Researcher: The target is a DUF2442 domain-containing protein from Alphaproteobacteria. Its site is made mostly of loops, with some strand and helix, and the starting design is a 94-residue minibinder.

Target: MLTKVTSLRKLDGFQLSVRFADGSEGVHDFAEMVREPGPLTEPLRDEAYFARVFLEFGAPTWPNGFDIAPEWLRREMSAAGELGHVAAE

Starting binder: QELYLYVKVNYLDKNGNKKRIAVVVPKGKLVYIRAIGASKDAISYVIDKAKKYGVDDMEGAAADIIAYFKENGLKILQLTIRLLEAEDVPAELQ

This is the structural model for those sequences.
């Protein structure tokens, strides 16, 4: 099973609740990412623009075409201790 | 299960204008293309490399695309190459 994001929910600031196809879920703060230099990340520093995130082929994507590799995101969240699993039943 | 190759190139052309090419390819076929302002040559090159390497050699596709854009003075802002499962591809594209 390939890593992919199945659900995004916008929280305060640059935080998103992220659920993966394997059932893991957690909250990640993208503040560091939006501060990276570059023409694709700079618009994301506006919280209203950041909130326009959507899923495209299982990847968080923004209207200017910037996307995040789901495999990278899962590794980052796992390393940061941000993931749990959704309880069954 | 059937895998698809997804390639997306966000880049700046020689004039600094933002461009985008996105394709989805099952092995040997083109099932999706979206291009925003890109030249015919750049679009054809990305399609050709996605089809040539398919799901078998994403690294080869990436290397050829990066080299082409560099040689032609096109600045890649982001290159996305991912495998998709059939369930990730809308049915109308299959």
């Amino acid at each position: 099973m390939l890593t992919k994001v199945t659900s995004l929910r916008k929280l305060d600031g640059f935080q998103l609740s992220v659920r993966f196809a394997d059932g893991s879920e957690g909250v990640h703060d993208f503040a560091e990412m939006v501060r990276e230099p570059g023409p694709l990340t700079e618009p994301l520093r506006d919280e209203a623009y950041f909130a326009r995130v959507f899923l495209e082929f299982g990847a968080p994507t923004w209207p200017n075409g910037f996307d995040i590799a789901p495999e990278w995101l899962r590794r980052e969240m796992s390393a940061a201790g941000e993931l749990g699993h959704v309880a069954a039943e | 299960q059937e895998l698809y190759l997804y390639v997306k190139v966000n880049y700046l052309d020689k004039n600094g204008n933002k461009k985008r090419i996105a394709v989805v390819v099952p092995k040997g076929k083109l099932v999706y293309i979206r291009a925003i302002g890109a030249s015919k040559d750049a679009i054809s090159y990305v399609i050709d490399k996605a089809k040539k390497y398919g799901v078998d050699d994403m690294e080869g596709a990436a290397a050829d695309i990066i080299a082409y854009f560099k040689e032609n003075g096109l600045k890649i802002l982001q290159l996305t190459i991912r495998l998709l499962e059939a369930e990730d591809v809308p049915a109308e594209l299959q």

How do they meet?

Modeller: The structures and binding effects here are all computed, not measured. The binder's strands cover the target's aromatic Phe57, acidic Glu56 and Asp67, and loops around Leu40 and Gly65. Acidic binder residues gather around target Lys4. Each variant is built on the running best and compared with it, beginning with this design.

Researcher: What does K18A/L84A do, in the binder's second and fourth strands?

Modeller: It is expected to bind about as well, so the start stays. Ala18 loses a hydrogen bond to the backbone of target Pro39, while Ala84 still touches target Phe57. Neither longer side chain seems essential.

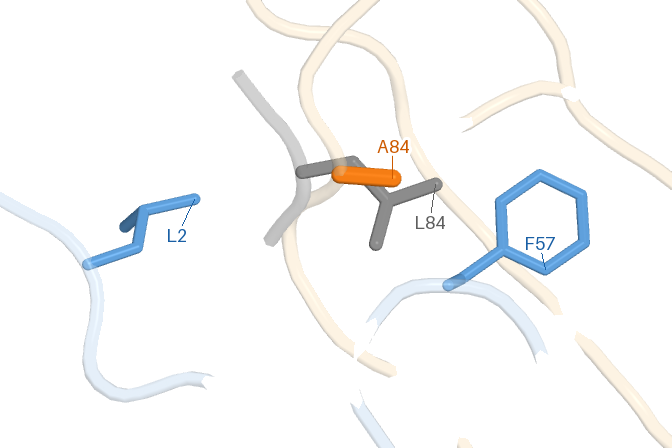
L84A, with the old side chain in gray, the new one in orange, and target Leu2 and Phe57 in blue. Here and below, any dashes link polar atoms that lie close in one sampled model; the text goes by what most predictions agree on, which may be fewer bonds.

Researcher: And K8R/D88W, in the first strand and third helix?

Modeller: A far weaker binder is expected. Arg8 preserves the salt bridges to target Glu56 and Asp67. Trp88 spreads over target Leu2, Thr3 and Lys4, but Lys4 loses its bridges to binder positions 85, 87 and 88. Stripping away that charge pairing may be the cost, though Arg8 could contribute.

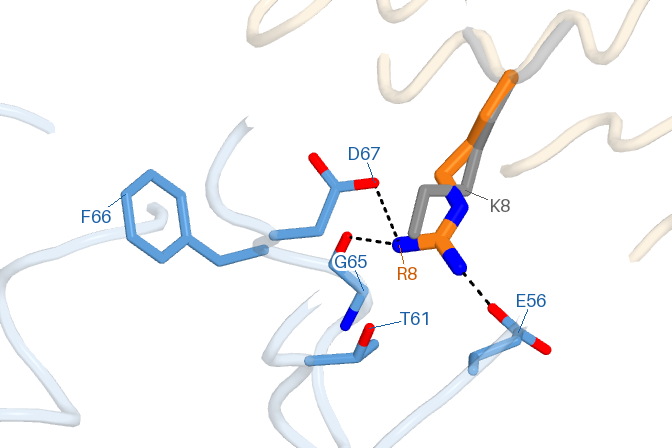
K8R beside target Glu56, Gly65 and Asp67.

Researcher: What about K8N/N10L/D88V, in the same two segments?

Modeller: This is expected to be a much weaker binder. Neutral Asn8 hydrogen-bonds to target Asp67 but cannot form lysine's salt bridges. Leu10 gives up a hydrogen bond to the backbone of target Gly65, and Val88 the bridge to target Lys4. These polar losses probably add up.

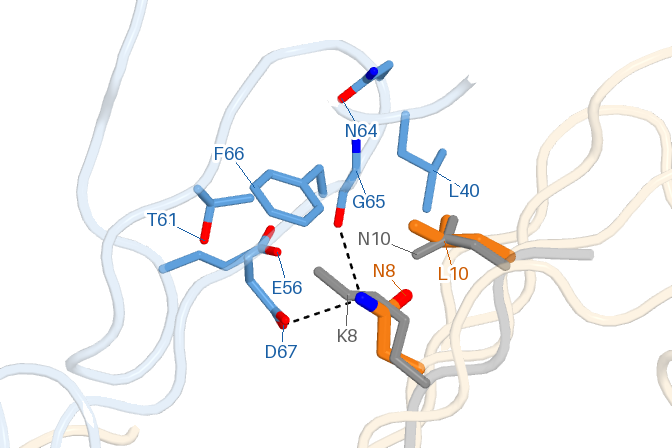
N10L and K8N near target Leu40, Glu56, Gly65 and Asp67.

Researcher: How does R20N/R34E/L84M fare, across three strands?

Modeller: It is expected to be a weaker binder. Asn20 lacks arginine's hydrogen bonds to the target backbone at Pro63 and Asn64, while Met84 stays against target Phe57. Glu34 puts an acid where arginine grazed target Glu56, which may be unfavorable.

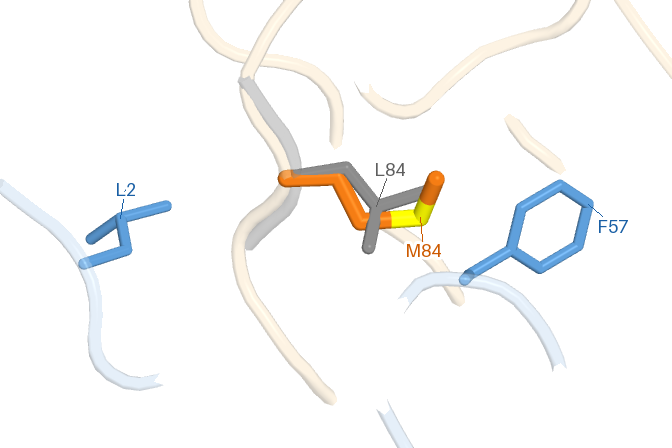
L84M with target Leu2 and Phe57.

Researcher: And the pairing R34E/L84P?

Modeller: Expect a far weaker binder. It cannot be placed reliably on the target, so its contacts are unknown. Proline lacks a backbone amide hydrogen and may distort the fourth strand where Leu84 meets target Phe57.

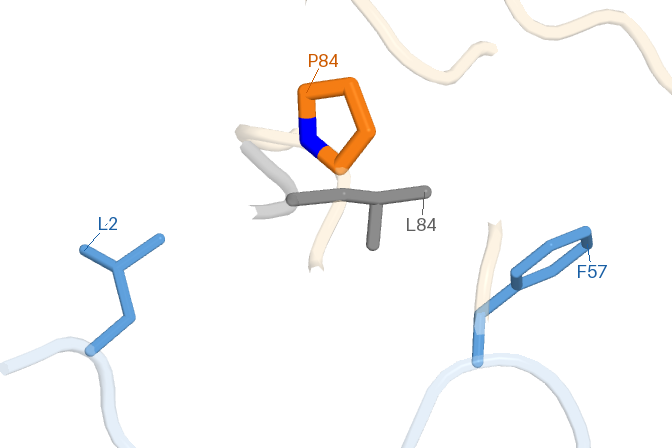
L84P, overlaid on the earlier design's pose, with target Leu2 and Phe57.

Researcher: What comes of R20E/E92Q, in the second strand and third helix?

Modeller: This variant is expected to be a stronger binder and becomes the running best. Glu20 loses arginine's backbone hydrogen bonds, and Gln92 has no lasting contact. However, binder Lys18 now meets target Leu40 and the backbone of Asn64, and binder Arg34 bridges to target Glu56. The benefit may therefore be indirect.

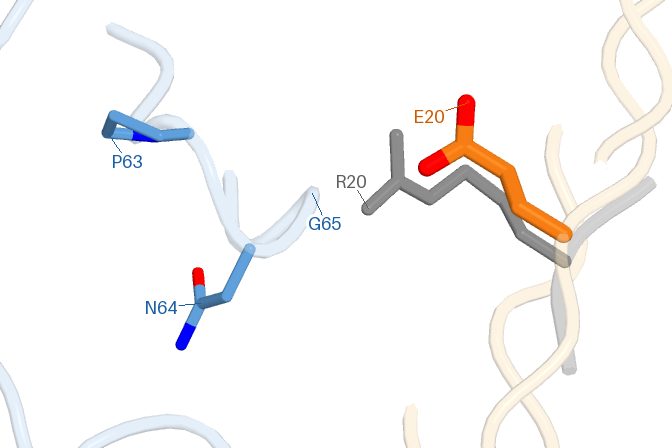
R20E near target Pro63, Asn64 and Gly65.

Researcher: On that background, what does L84F/D88W do?

Modeller: A weaker binder is expected. Phe84 rests on target Phe57 as leucine does. With Trp88, target Lys4 again loses its salt bridges to positions 85, 87 and 88, suggesting that the bulky ring disturbs the neighboring acids.

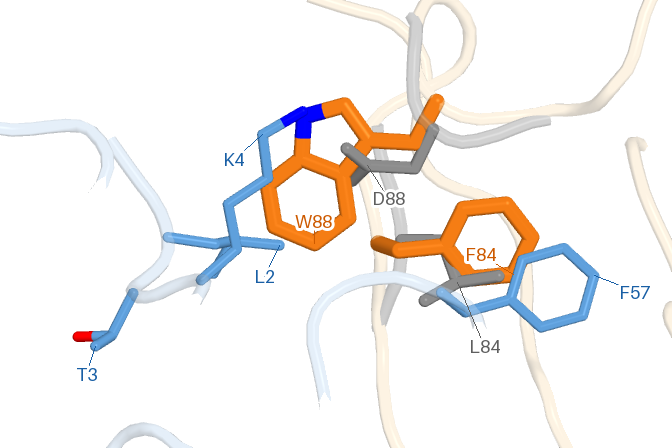
D88W and L84F with target Leu2, Thr3, Lys4 and Phe57.

Researcher: And R82P/E85D, both in the fourth strand?

Modeller: That is expected to be a far weaker binder, with no dependable binding arrangement. In the running best, Arg82 and Glu85 hydrogen-bond to the target backbone at Phe57 and Leu2, respectively. Proline cannot supply arginine's bond and may also bend the strand.

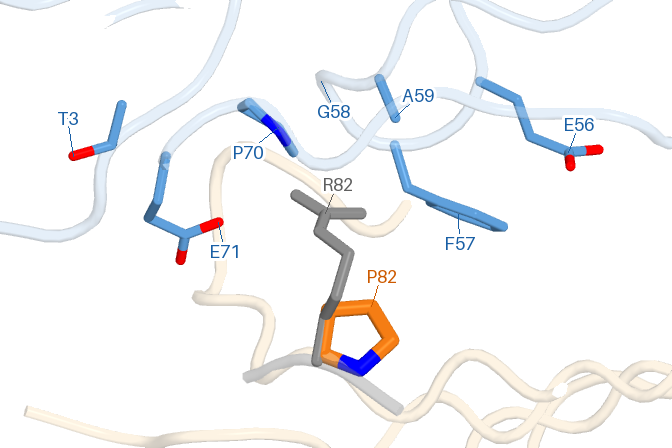
R82P among target Phe57, Gly58, Ala59 and Pro70.

Researcher: What about L3F/K8S, in the first strand?

Modeller: The expectation is a much weaker binder, whose position on the target is uncertain. Leu3 only brushes target Leu2, whereas Lys8 pairs with target Glu56 and Asp67. Short, uncharged Ser8 is thus the likelier cause.

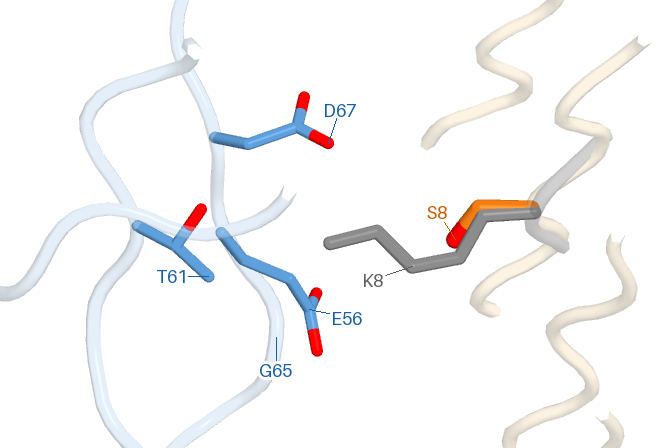
K8S with target Glu56, Gly65 and Asp67.

Researcher: How about Y6F/P90E, in the first strand and third helix?

Modeller: A stronger binder is expected, and both mutations carry forward. Phe6 loses the hydroxyl that bonds to target Glu56 but keeps its ring against Phe57. Glu90 gives up proline's faint touch on Phe57. Binder Gln92 now lies against both target residues and bonds to the Phe57 backbone, which may explain the gain.

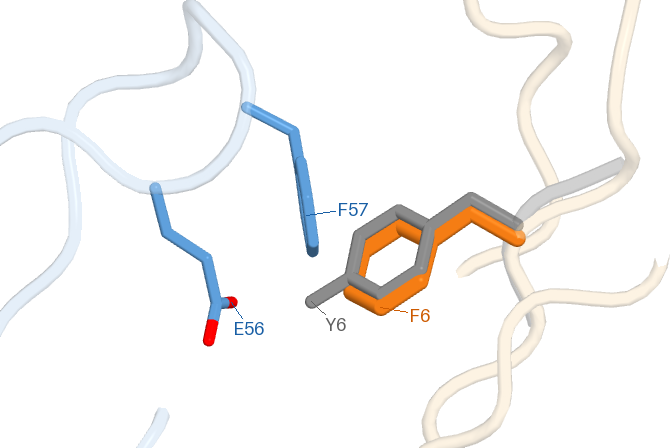
Y6F beside target Glu56 and Phe57.

Researcher: What happens with E20N/R82L?

Modeller: It is expected to be a far weaker binder. Leu82 still touches target Pro70 but cannot hydrogen-bond to the Phe57 backbone, and binder Glu85 loses its bond to target Leu2. Asn20 gives up only marginal contacts, so suspicion falls mainly on position 82.

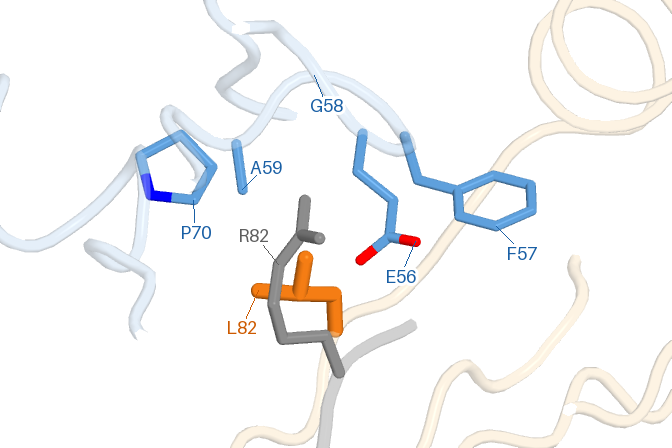
R82L with target Phe57 and Pro70.

Researcher: And Q78L/T80Q, in the fourth strand?

Modeller: A much weaker binder is expected, and no trustworthy complex emerges. Gln78 and Thr80 both hydrogen-bond to target Asp67 in the running best. Leucine's side chain cannot do so, and glutamine may be too long to replace threonine.

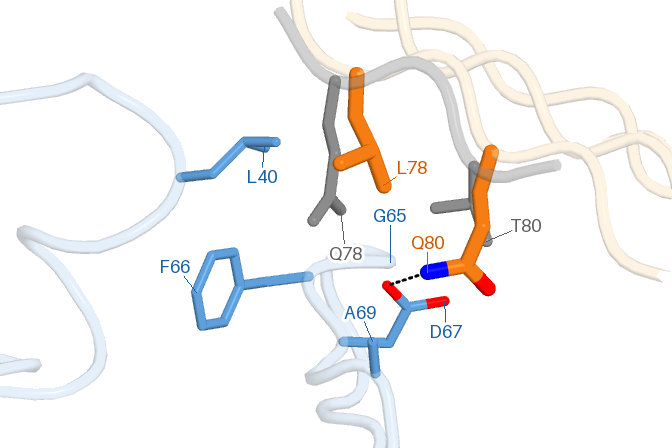
Q78L and T80Q near target Phe66 and Asp67.

Researcher: What of P26H/K27E/R34K, running from the second strand through a loop to the third?

Modeller: It is expected to be a stronger binder and takes over as the running best. Positions 26 and 27 have no stable target contact before or after, and Lys34 keeps arginine's bridge to target Glu56. Binder Glu20 now sits near that same acid, normally a drawback. The contacts do not explain this gain.

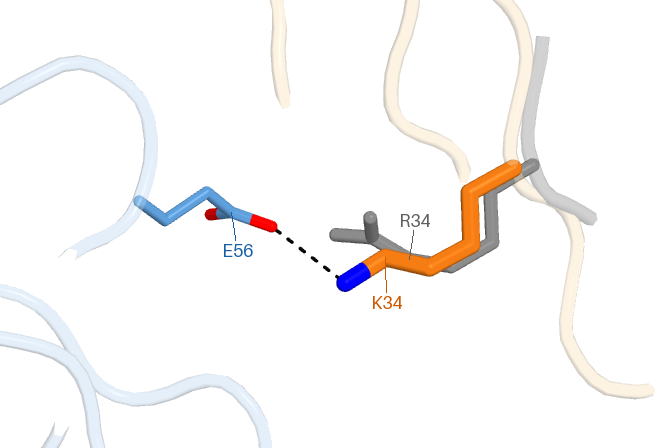
R34K beside target Glu56.

Researcher: And E59D/Q92E, in the second and third helices?

Modeller: This is expected to be a far weaker binder, without a reliable placement. Binder Glu59 has no settled contact, but Gln92 lies against target Glu56, so an acid there may be repelled. The starting design docks with Glu92, however, so any such penalty depends on context.

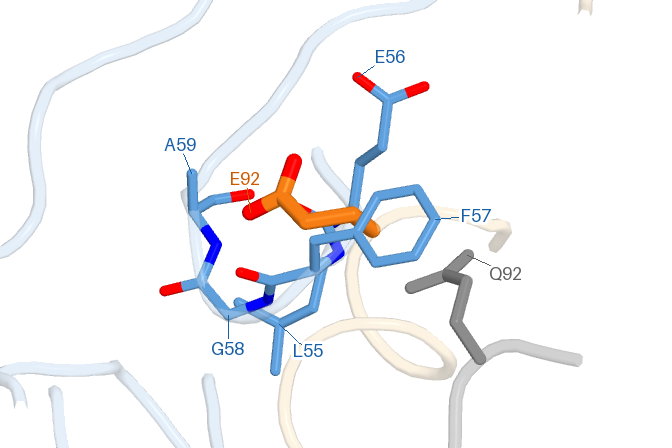
Q92E, overlaid on the earlier design's pose, near target Glu56 and Phe57.

Researcher: What does L3A/D88L do?

Modeller: Expected binding is essentially unchanged, and the running best stays. Ala3 loses only a glancing contact. Leu88 lies against target Lys4, Phe57 and Gly58, perhaps offsetting the lost bridges from positions 87 and 88. Unlike in the tryptophan variants, binder Glu85 still pairs with Lys4.

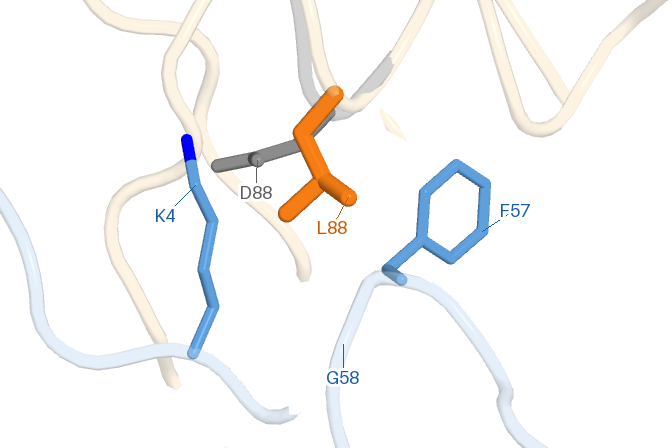
D88L with target Lys4, Phe57 and Gly58.

Researcher: And K18L/E85D?

Modeller: A comparable binder is expected, so neither mutation is kept. Leu18 still touches target Leu40 and Asn64, and Asp85 still bridges to target Lys4. Each loses a hydrogen bond to the target backbone, apparently at little net cost.

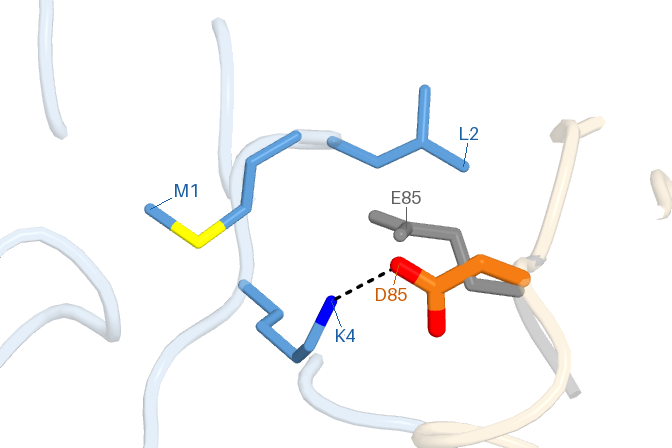
E85D near target Met1, Leu2 and Lys4.

Researcher: How does Q78R/D88G compare?

Modeller: It is expected to bind about equally well and is not adopted. Arg78 keeps the bond to the backbone of target Asp67 and forms a salt bridge with its side chain. Gly88 loses the bridge to target Lys4. The effects may cancel, or both may be small.

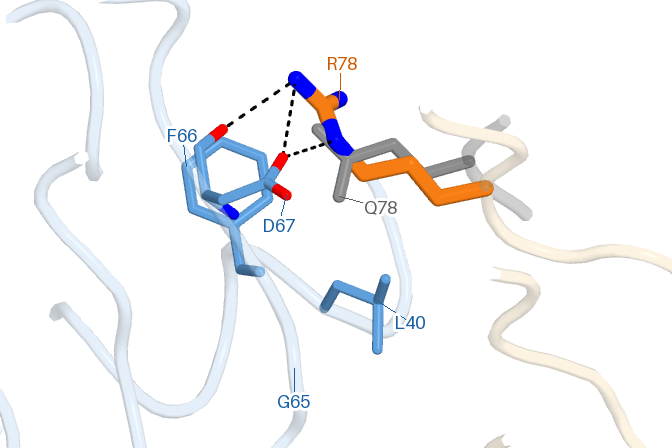
Q78R with target Leu40, Phe66 and Asp67.

Researcher: What about R82I/V89Y, in the fourth strand and third helix?

Modeller: Expect a much weaker binder. Tyr89 makes fuller contact with target Phe57, but Ile82 loses the bond to that residue's backbone and scarcely reaches target Pro70. Binder Glu85 also loses its hydrogen bond to target Leu2, and Glu87 its bridge to Lys4. Removing Arg82 again looks costly.

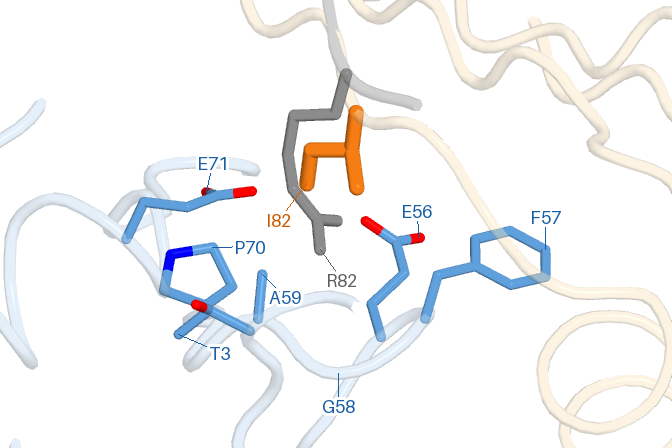
R82I among target Phe57, Ala59 and Pro70.

Researcher: And F6I/E20R?

Modeller: That is expected to be a weaker binder. Ile6 still touches target Phe57, though without an aromatic ring. Arg20 regains a bond to the backbone of target Pro63, while binder Lys18 loses its hold on target Leu40 and Asn64. Arginine may compete with Lys18, but either mutation could be responsible.

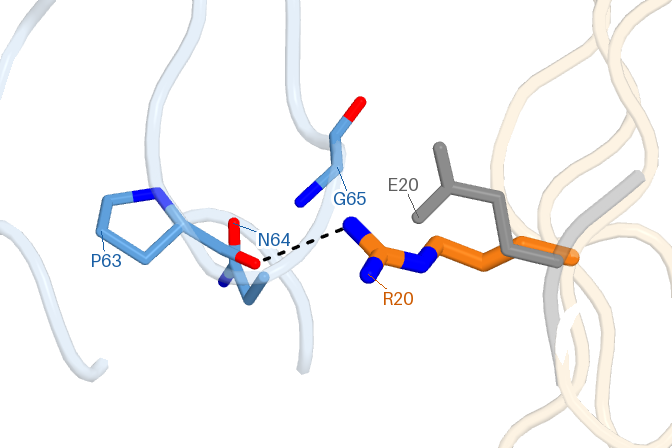
E20R near target Pro63, Asn64 and Gly65.

Researcher: Which design is best overall?

Modeller: The one carrying Y6F/R20E/P26H/K27E/R34K/P90E/E92Q. It is expected to be a far stronger binder than the start, and its interface is predicted with confidence.

Final binder: QELYLFVKVNYLDKNGNKKEIAVVVHEGKLVYIKAIGASKDAISYVIDKAKKYGVDDMEGAAADIIAYFKENGLKILQLTIRLLEAEDVEAQLQ

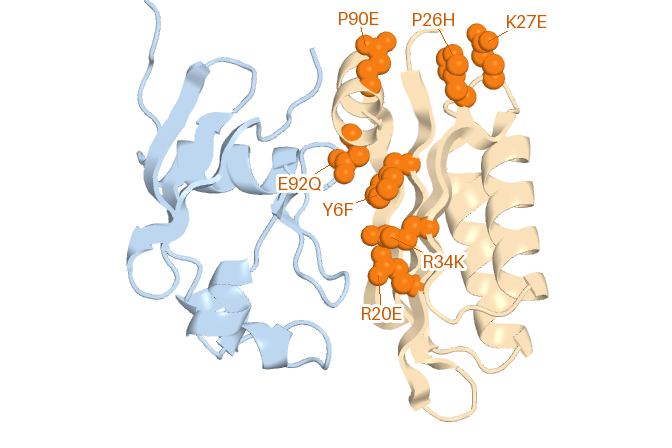
The final complex, with the target in pale blue, the binder in pale orange, and side chains that differ from the start as orange spheres.

Researcher: What does this target want from a binder?

Modeller: Because the mutations come in groups, individual roles are inferred. The predictions favor meeting target Glu56 and Asp67 with positive charges and hydrogen-bond donors: binder Lys8, lysine or arginine at 34, glutamine or arginine at 78, and Thr80. Around target Phe57, they favor binder Phe6 and a nonpolar residue such as Leu84, with Arg82 and neutral Gln92 bonding to its backbone. Binder Asn10 suits the backbone of target Gly65, and an acid at 85 suits target Lys4, while positions 3, 18 and 88 allow some latitude.

They disfavor replacing binder Lys8 or Arg82, putting proline in the fourth strand, placing an acid at 34 or returning one to 92, and using tryptophan at 88, where it accompanies the loss of the salt bridges to target Lys4.